The target was a SUF system NifU family Fe-S cluster assembly protein from the DPANN group.

Target sequence: MNAVTDQRDFAGEGMYREHILDHYKHPRNFGEWKTCSVSHKELNPVCGDQLSFQLNMDEKGVVKDVRFSGQGCAISIASASLLSDEIKGKTIDQINALSRDTVQELLGVTLGPSRLKCAMLSLDTVKNACQIYQKYHAGGKKHGGH

Starting minibinder sequence: SIFSLEEQEMILFSLLRFILALERKWYEEDQKAEKTEEAEEIARLRRQTIKALKKILFASYRKLMAKMALQ

Structure prediction before any mutation:
Amino acid sequence: MNAVTDQRDFAGEGMYREHILDHYKHPRNFGEWKTCSVSHKELNPVCGDQLSFQLNMDEKGVVKDVRFSGQGCAISIASASLLSDEIKGKTIDQINALSRDTVQELLGVTLGPSRLKCAMLSLDTVKNACQIYQKYHAGGKKHGGH
Amino acid sequence: SIFSLEEQEMILFSLLRFILALERKWYEEDQKAEKTEEAEEIARLRRQTIKALKKILFASYRKLMAKMALQ
Repeated sequence: MNAVTDQRDFAGEGMYREHILDHYKHPRNFGEWKTCSVSHKELNPVCGDQLSFQLNMDEKGVVKDVRFSGQGCAISIASASLLSDEIKGKTIDQINALSRDTVQELLGVTLGPSRLKCAMLSLDTVKNACQIYQKYHAGGKKHGGH
Repeated sequence: SIFSLEEQEMILFSLLRFILALERKWYEEDQKAEKTEEAEEIARLRRQTIKALKKILFASYRKLMAKMALQ
């Protein structure tokens, strides 16, 4: 009914649109666990998109499994869906090396500044979750330095 | 080369829809699989395969769109 829709309806064009809409309508790893190694939520203060990522980590700090939830535009949700698969099996260091280019490659598109903010909400949330995890698990180091 | 640009586009869309269906099928299978090292390795390889197929497909699509923009 709304003939003038806009920034929130963007999901790419052509084949990129089909790819992005698939992950928007059928998000992988969507949901929440009652318990997990770390849970973190981020809000995009400009548009109100929000994502929560939950990570289950093994004793080596490798991501074993992922869940995400939230609400947002197609770009935000599709980015989170694709990223949730991408980070399985990665260490925190490998996750910290992921970049804007990684997210755009997963989506299959190069985005302008506005839509890039939507896409990056997922990666920012995951990196911050990893940082929280490290903070709470930093106490396990060997004393004595060597 | 033997297909028109429009036919090439139709082929790429068909391939994408096949890859997306395969991705969803593999995701559902992998969620049901037992949590063994072998099952986790298969799931990882499947995700890597889907990613590689999409990368090739989108590279082909970008080339096709560039050709169509020139006509």

Every structure and every effect on binding described here was predicted by computation rather than measured.

The first variant carried the binder substitutions E23N+Q31E, and its predicted affinity fell sharply relative to the starting design, the initial baseline. Binder E23 had formed a salt bridge with target R28 and a hydrogen bond with target H23, despite lying near the acidic D22 and D85. Asparagine, shorter and neutral, kept only a hydrogen bond to R28. The binder's new E31 paired with target R67, but this evidently did not make up for the losses.

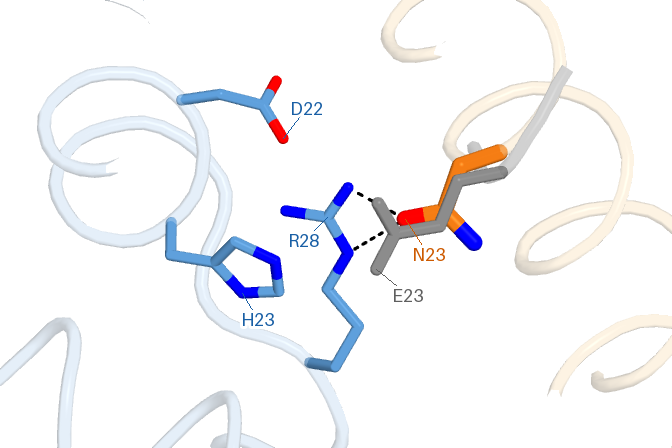
Binder substitution E23N near target D22, H23 and R28, with the old side chain in gray, the new one in orange and target residues in blue. Only one of the repeated predictions is pictured each time, with dashes for its possible hydrogen bonds; some don't hold up in repeat predictions, and the text doesn't count them.

With L12V+K51Y, predicted affinity decreased. Binder position 12 still touched target M15 through the smaller valine, while position 51 exchanged a salt bridge with target E86 for contact with target L106. Either the reduced hydrophobic bulk or the lost charge pair could have been responsible.

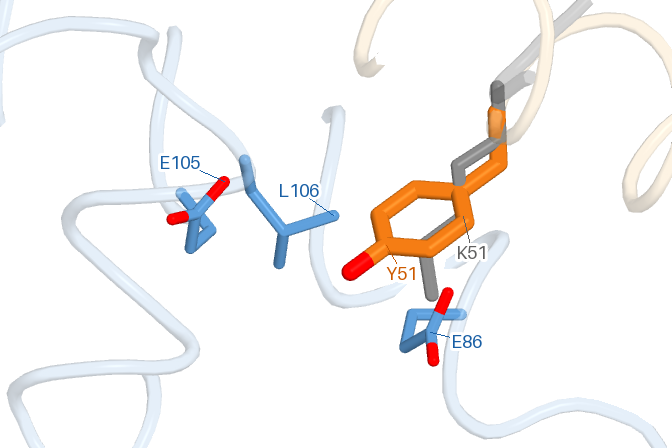
Binder substitution K51Y with target E86, E105 and L106.

E23Q+R24Y was expected to reduce affinity greatly. Glutamine at binder position 23 still hydrogen-bonded to target R28, but could not form a salt bridge and no longer bonded to target H23. Tyrosine at position 24 lay against target H26, as arginine had, but gave up the salt bridge to target D22. The loss of these neighboring, complementary charges was a plausible cause, though their shares could not be separated.

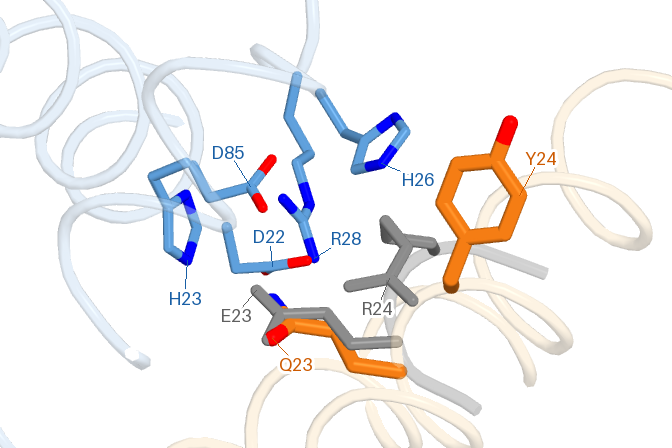
Binder substitutions E23Q+R24Y with target D22, H23, H26, R28 and D85.

Predicted affinity fell with R17A+R47Y. Alanine at binder position 17 was too short to reach target E18, the arginine's salt-bridge partner. At position 47, tyrosine stayed against target D85, removed a positive charge from beside target K88 and hydrogen-bonded to target E86. That exchange looked reasonable, so the lost E18 contact may have been the cost, although neither substitution was tested alone.

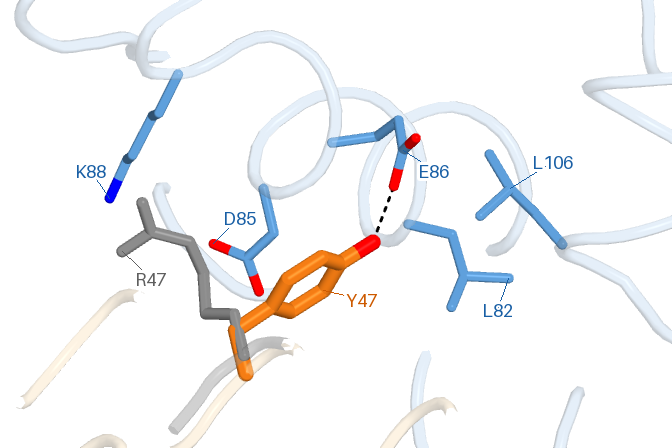
Binder substitution R47Y with target L82, D85, E86, K88 and L106.

The single substitution K54E caused a large decrease in predicted affinity. The lysine, on the binder's second helix, had rested against target H19 and hydrogen-bonded to both H19 and H23. With glutamate, the binder could no longer be placed reliably on the target. The shorter side chain could not donate the same bonds, and its negative charge probably suited this already acidic surface poorly.

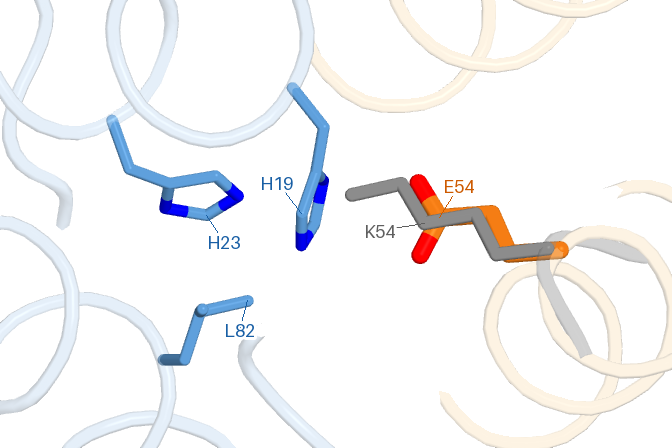
Binder substitution K54E, overlaid on the baseline's pose, with target H19, H23 and L82.

For F13R+L57V, predicted affinity rose, and this variant became the baseline. Binder F13 had lain across target G14, M15 and E18. Arginine preserved the contacts with G14 and M15 and added a salt bridge to E18, as suited a site where a nonpolar patch bordered an acid. Binder V57 touched M15 as leucine had, and binder L16 gained contact with target H19. The salt bridge offered one explanation, but the gain belonged to the pair of substitutions.

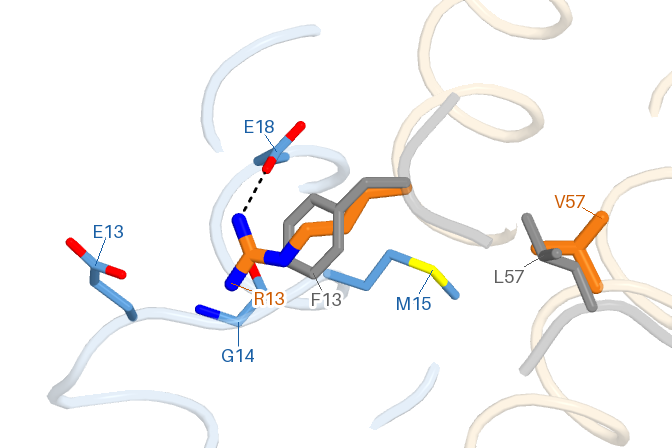
Binder substitutions F13R+L57V with target E13, G14, M15 and E18.

D30F left predicted affinity essentially unchanged and was not kept. Neither aspartate nor phenylalanine at this position on the binder's first helix made lasting contact with the target, so the added hydrophobic surface had nothing to bury itself against.

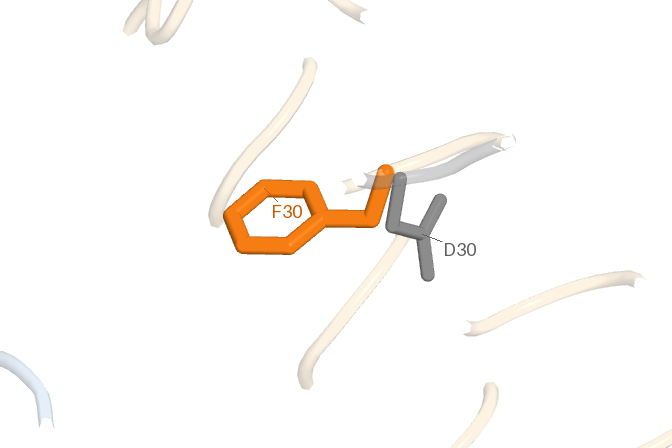
Binder substitution D30F, with no target residue close enough to be drawn.

Predicted affinity also held steady with M10E+V57L, and the baseline was retained. Binder position 10 stayed clear of the target, and position 57 met target M15 with either side chain. Since leucine could be restored without evident cost, R13 seemed the likelier source of the earlier gain, though the accompanying M10E kept this from being a clean test.

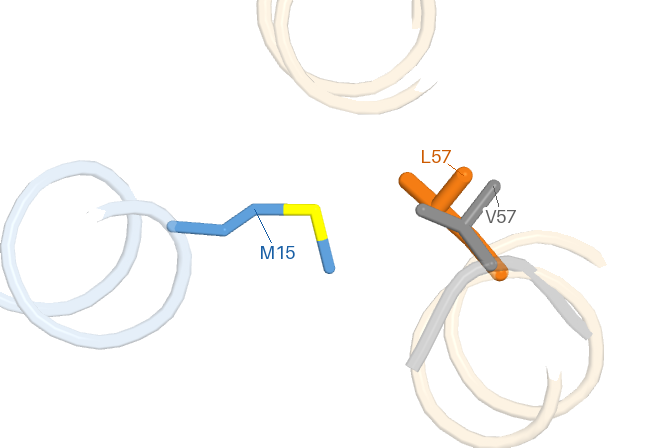
Binder substitution V57L beside target M15.

R24Q+F58M was expected to reduce affinity substantially. Binder Q24 lost the salt bridge to target D22 and only grazed target H26 and R28. On the second helix, F58 had covered target M15, Y16 and H19, whereas methionine reached Y16 and H19 but not M15. Both helices thus gave up contacts, and a flexible chain was probably a poor replacement for the broad aromatic ring.

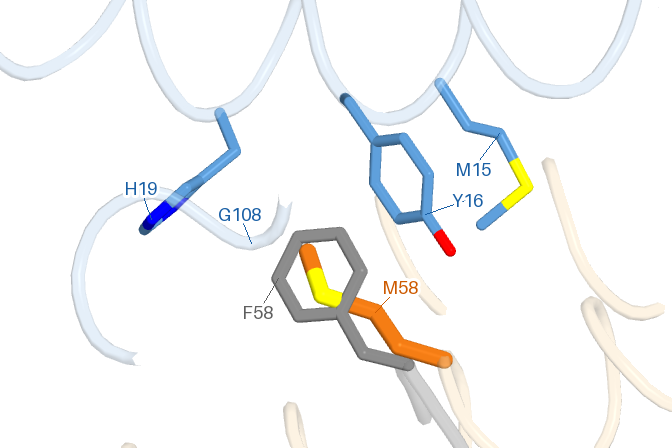
Binder substitution F58M with target M15, Y16, H19 and G108.

A steep fall in predicted affinity followed R24P+A66G. Proline at binder position 24 lost the arginine's contacts with target D22 and H26, while position 66 lay away from the target before and after. Both new residues tend to destabilize helices. A disturbed first helix would be consistent with the wider losses, which included the salt bridge from binder R13 to target E18 and the contact between binder L20 and target D22.

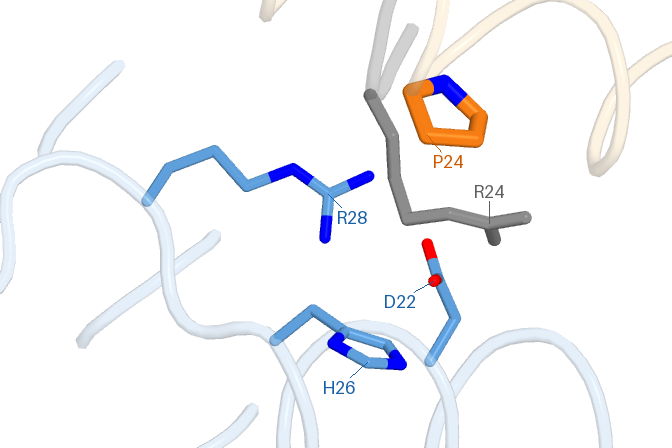
Binder substitution R24P with target D22, H26 and R28.

Y27N increased predicted affinity and was carried into the new baseline. Binder Y27 had leaned against the target loop at R28 and N29, hydrogen-bonding to the N29 backbone. Asparagine kept that bond and the R28 contact, and added a hydrogen bond to the N29 side chain. Elsewhere, binder Q31 settled against target R67 and binder R62 bonded to target Y16. A compact polar residue appeared to fit this loop better than a bulky ring.

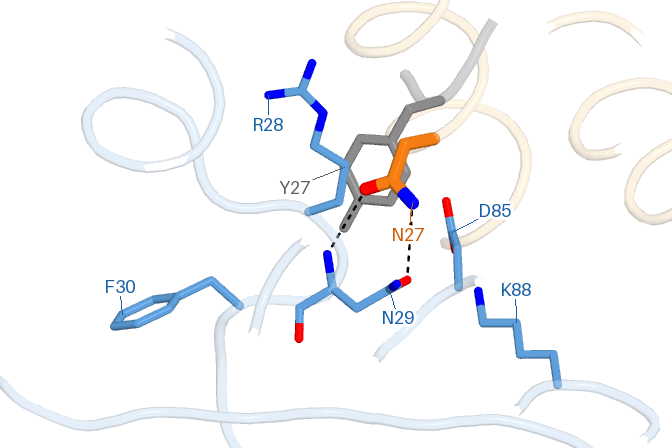
Binder substitution Y27N with target R28, N29, F30, D85 and K88.

R13I+N27D made little difference to predicted affinity and was not adopted. Binder I13 kept contact with target M15 but lost G14 and the salt bridge to E18. Binder D27 retained the contact with target R28 and the bond to the N29 backbone, but not the bond to its side chain. Neither lost bond therefore appeared essential, unless a favorable effect, such as placing an acid near R28, had masked the cost.

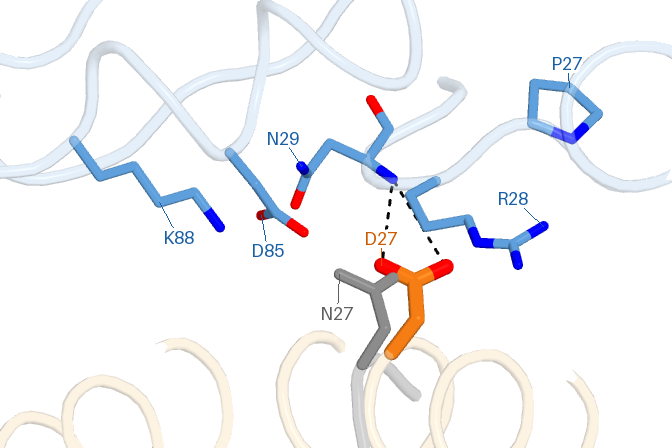
Binder substitution N27D with target P27, R28, N29, D85 and K88.

Predicted affinity dropped steeply with L20T+F58Y. In the baseline, binder L20 lay against target H19 and D22, and binder F58 against target M15, Y16 and H19. The variant yielded no dependable model of the complex, so its contacts were unknown. Threonine may have supplied too little nonpolar surface, or the tyrosine hydroxyl may have crowded a close-fitting site.

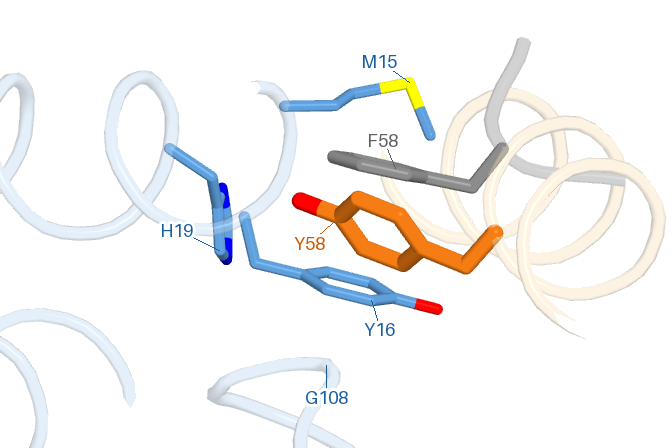
Binder substitution F58Y with target M15, Y16, H19 and G108.

With R17Y, predicted affinity stayed about level, and the baseline kept its arginine. Tyrosine at binder position 17 remained against target E18 and replaced the salt bridge with a hydrogen bond. A positive charge was apparently unnecessary here when the side chain could still reach E18 and bond to it, which the earlier alanine could not.

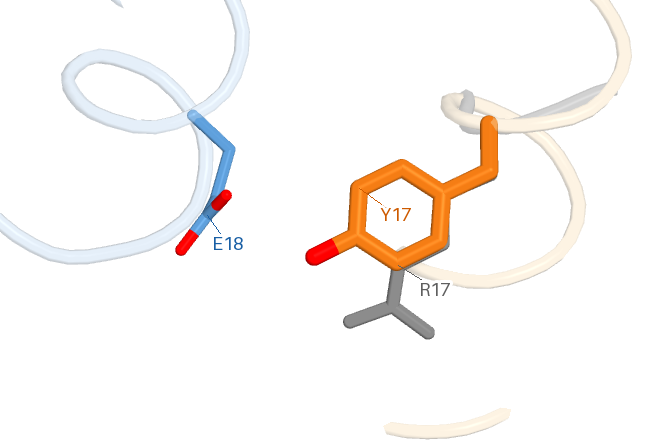
Binder substitution R17Y beside target E18.

K51Y on its own produced no appreciable change in predicted affinity and was not retained. The binder lost its salt bridge to target E86, and the tyrosine found no stable partner, so this charge pair seemed to contribute little. That pointed toward L12V as the cause of the decrease with L12V+K51Y, although the baseline had changed in between.

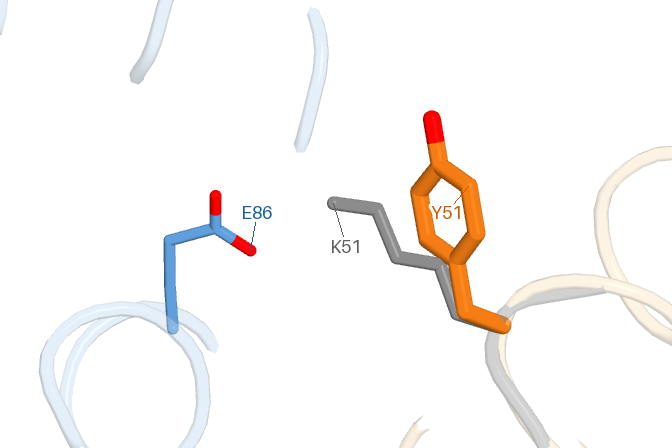
Binder substitution K51Y near target E86.

L16D+R47E was expected to reduce affinity severely. Binder L16 had made hydrophobic contact with target M15, and binder R47 had lain beside target D85 and K88. No trustworthy binding geometry emerged for the variant. Aspartate would have put a charge against M15 and near the acidic E18, while glutamate would have faced D85, so either substitution could have been disruptive.

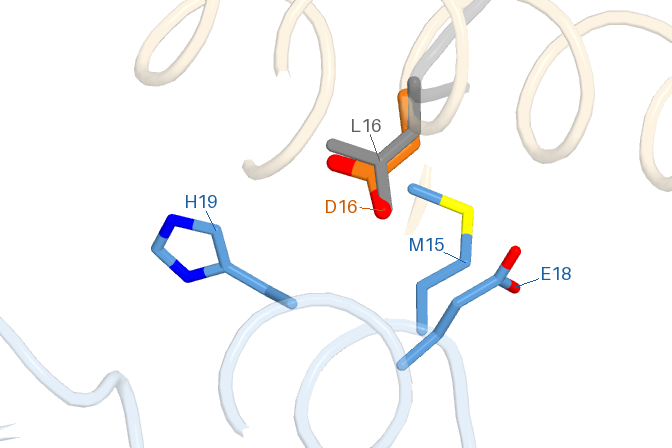
Binder substitution L16D, overlaid on the baseline's pose, with target M15, E18 and H19.

For L20R+R62L, predicted affinity decreased greatly. Binder L20 had fitted against target H19 and D22, and binder R62 had hydrogen-bonded to target Y16. The position of this variant on the target was too uncertain to assign contacts. Arginine might have paired with D22, but may have been too long and polar for the space leucine filled, and leucine at position 62 could not maintain the bond to Y16.

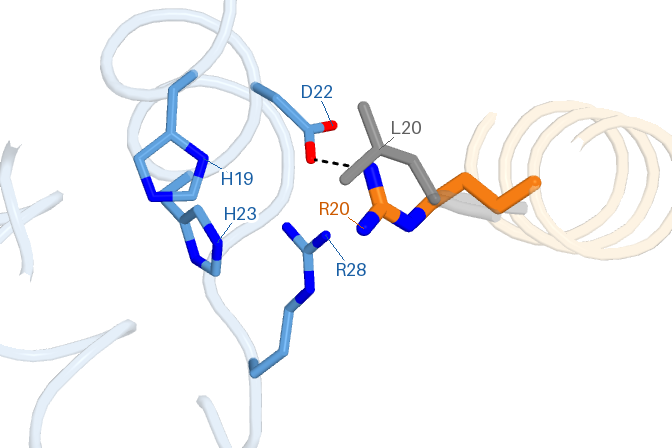
Binder substitution L20R with target H19, D22, H23 and R28.

N27R+F58L lowered predicted affinity by a wide margin. Binder R27 gained a salt bridge to target D85, but lost the hydrogen bonds to target N29 and brought positive charge close to target R28 and K88. Binder L58 stayed with target Y16 but lost M15 and H19. Contacts from binder L20 to target H19 and binder R24 to target H26 also disappeared. Repulsion at the loop and poorer coverage by position 58 may both have contributed.

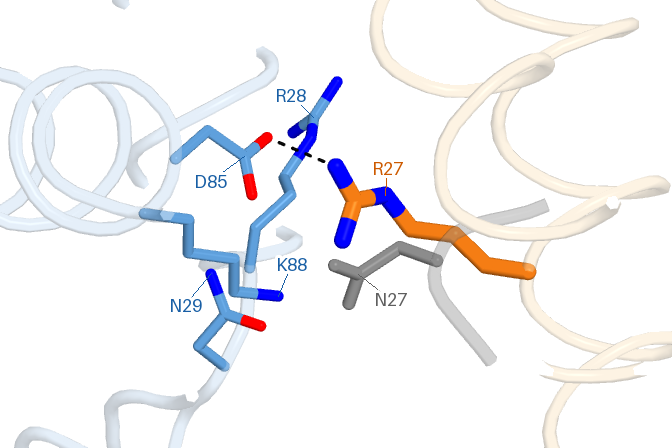
Binder substitution N27R with target R28, N29, D85 and K88.

The best design overall was the starting binder with F13R+Y27N+L57V. Its predicted affinity was far higher than at the start, and its interface was modelled with confidence.

Final sequence: SIFSLEEQEMILRSLLRFILALERKWNEEDQKAEKTEEAEEIARLRRQTIKALKKIVFASYRKLMAKMALQ

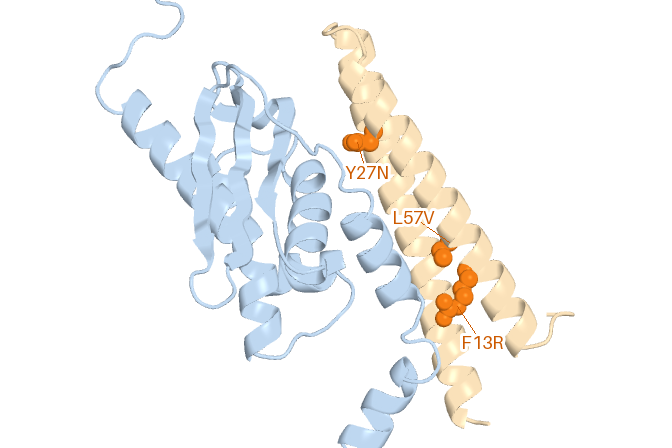
The final complex, with the target in pale blue, the binder in pale orange and the side chains that differ from the start as orange spheres.

Taken together, the predictions favored a binder that covered target M15, Y16 and H19 with hydrophobic side chains: leucine at binder positions 12, 16 and 20, phenylalanine at 58 and tyrosine at 61. Beside this patch, they favored K54 donating hydrogen bonds to target H19 and H23, together with binder E23 and R24 facing target R28 and D22, respectively. Of these positions, only 54 was changed alone and 61 was never varied, so the case for the others rested on paired substitutions and modelled contacts.

At the edges, the predictions favored a small polar residue at binder position 27, such as asparagine, to bond with the target loop at N29. Position 17 accepted arginine or tyrosine against target E18, position 13 arginine or, in one pairing, isoleucine, and position 57 valine or leucine. Binder positions 10, 30 and 51 appeared to matter little.

The changes to avoid, by the same predictions, were acids at binder position 54 and probably at 16 or 47, loss of the charges at 23 and 24, replacement of L20 or F58, arginine at 27 beside the target's basic residues, and proline within the first helix. A new salt bridge was no guarantee of higher predicted affinity when it came at the expense of these central contacts.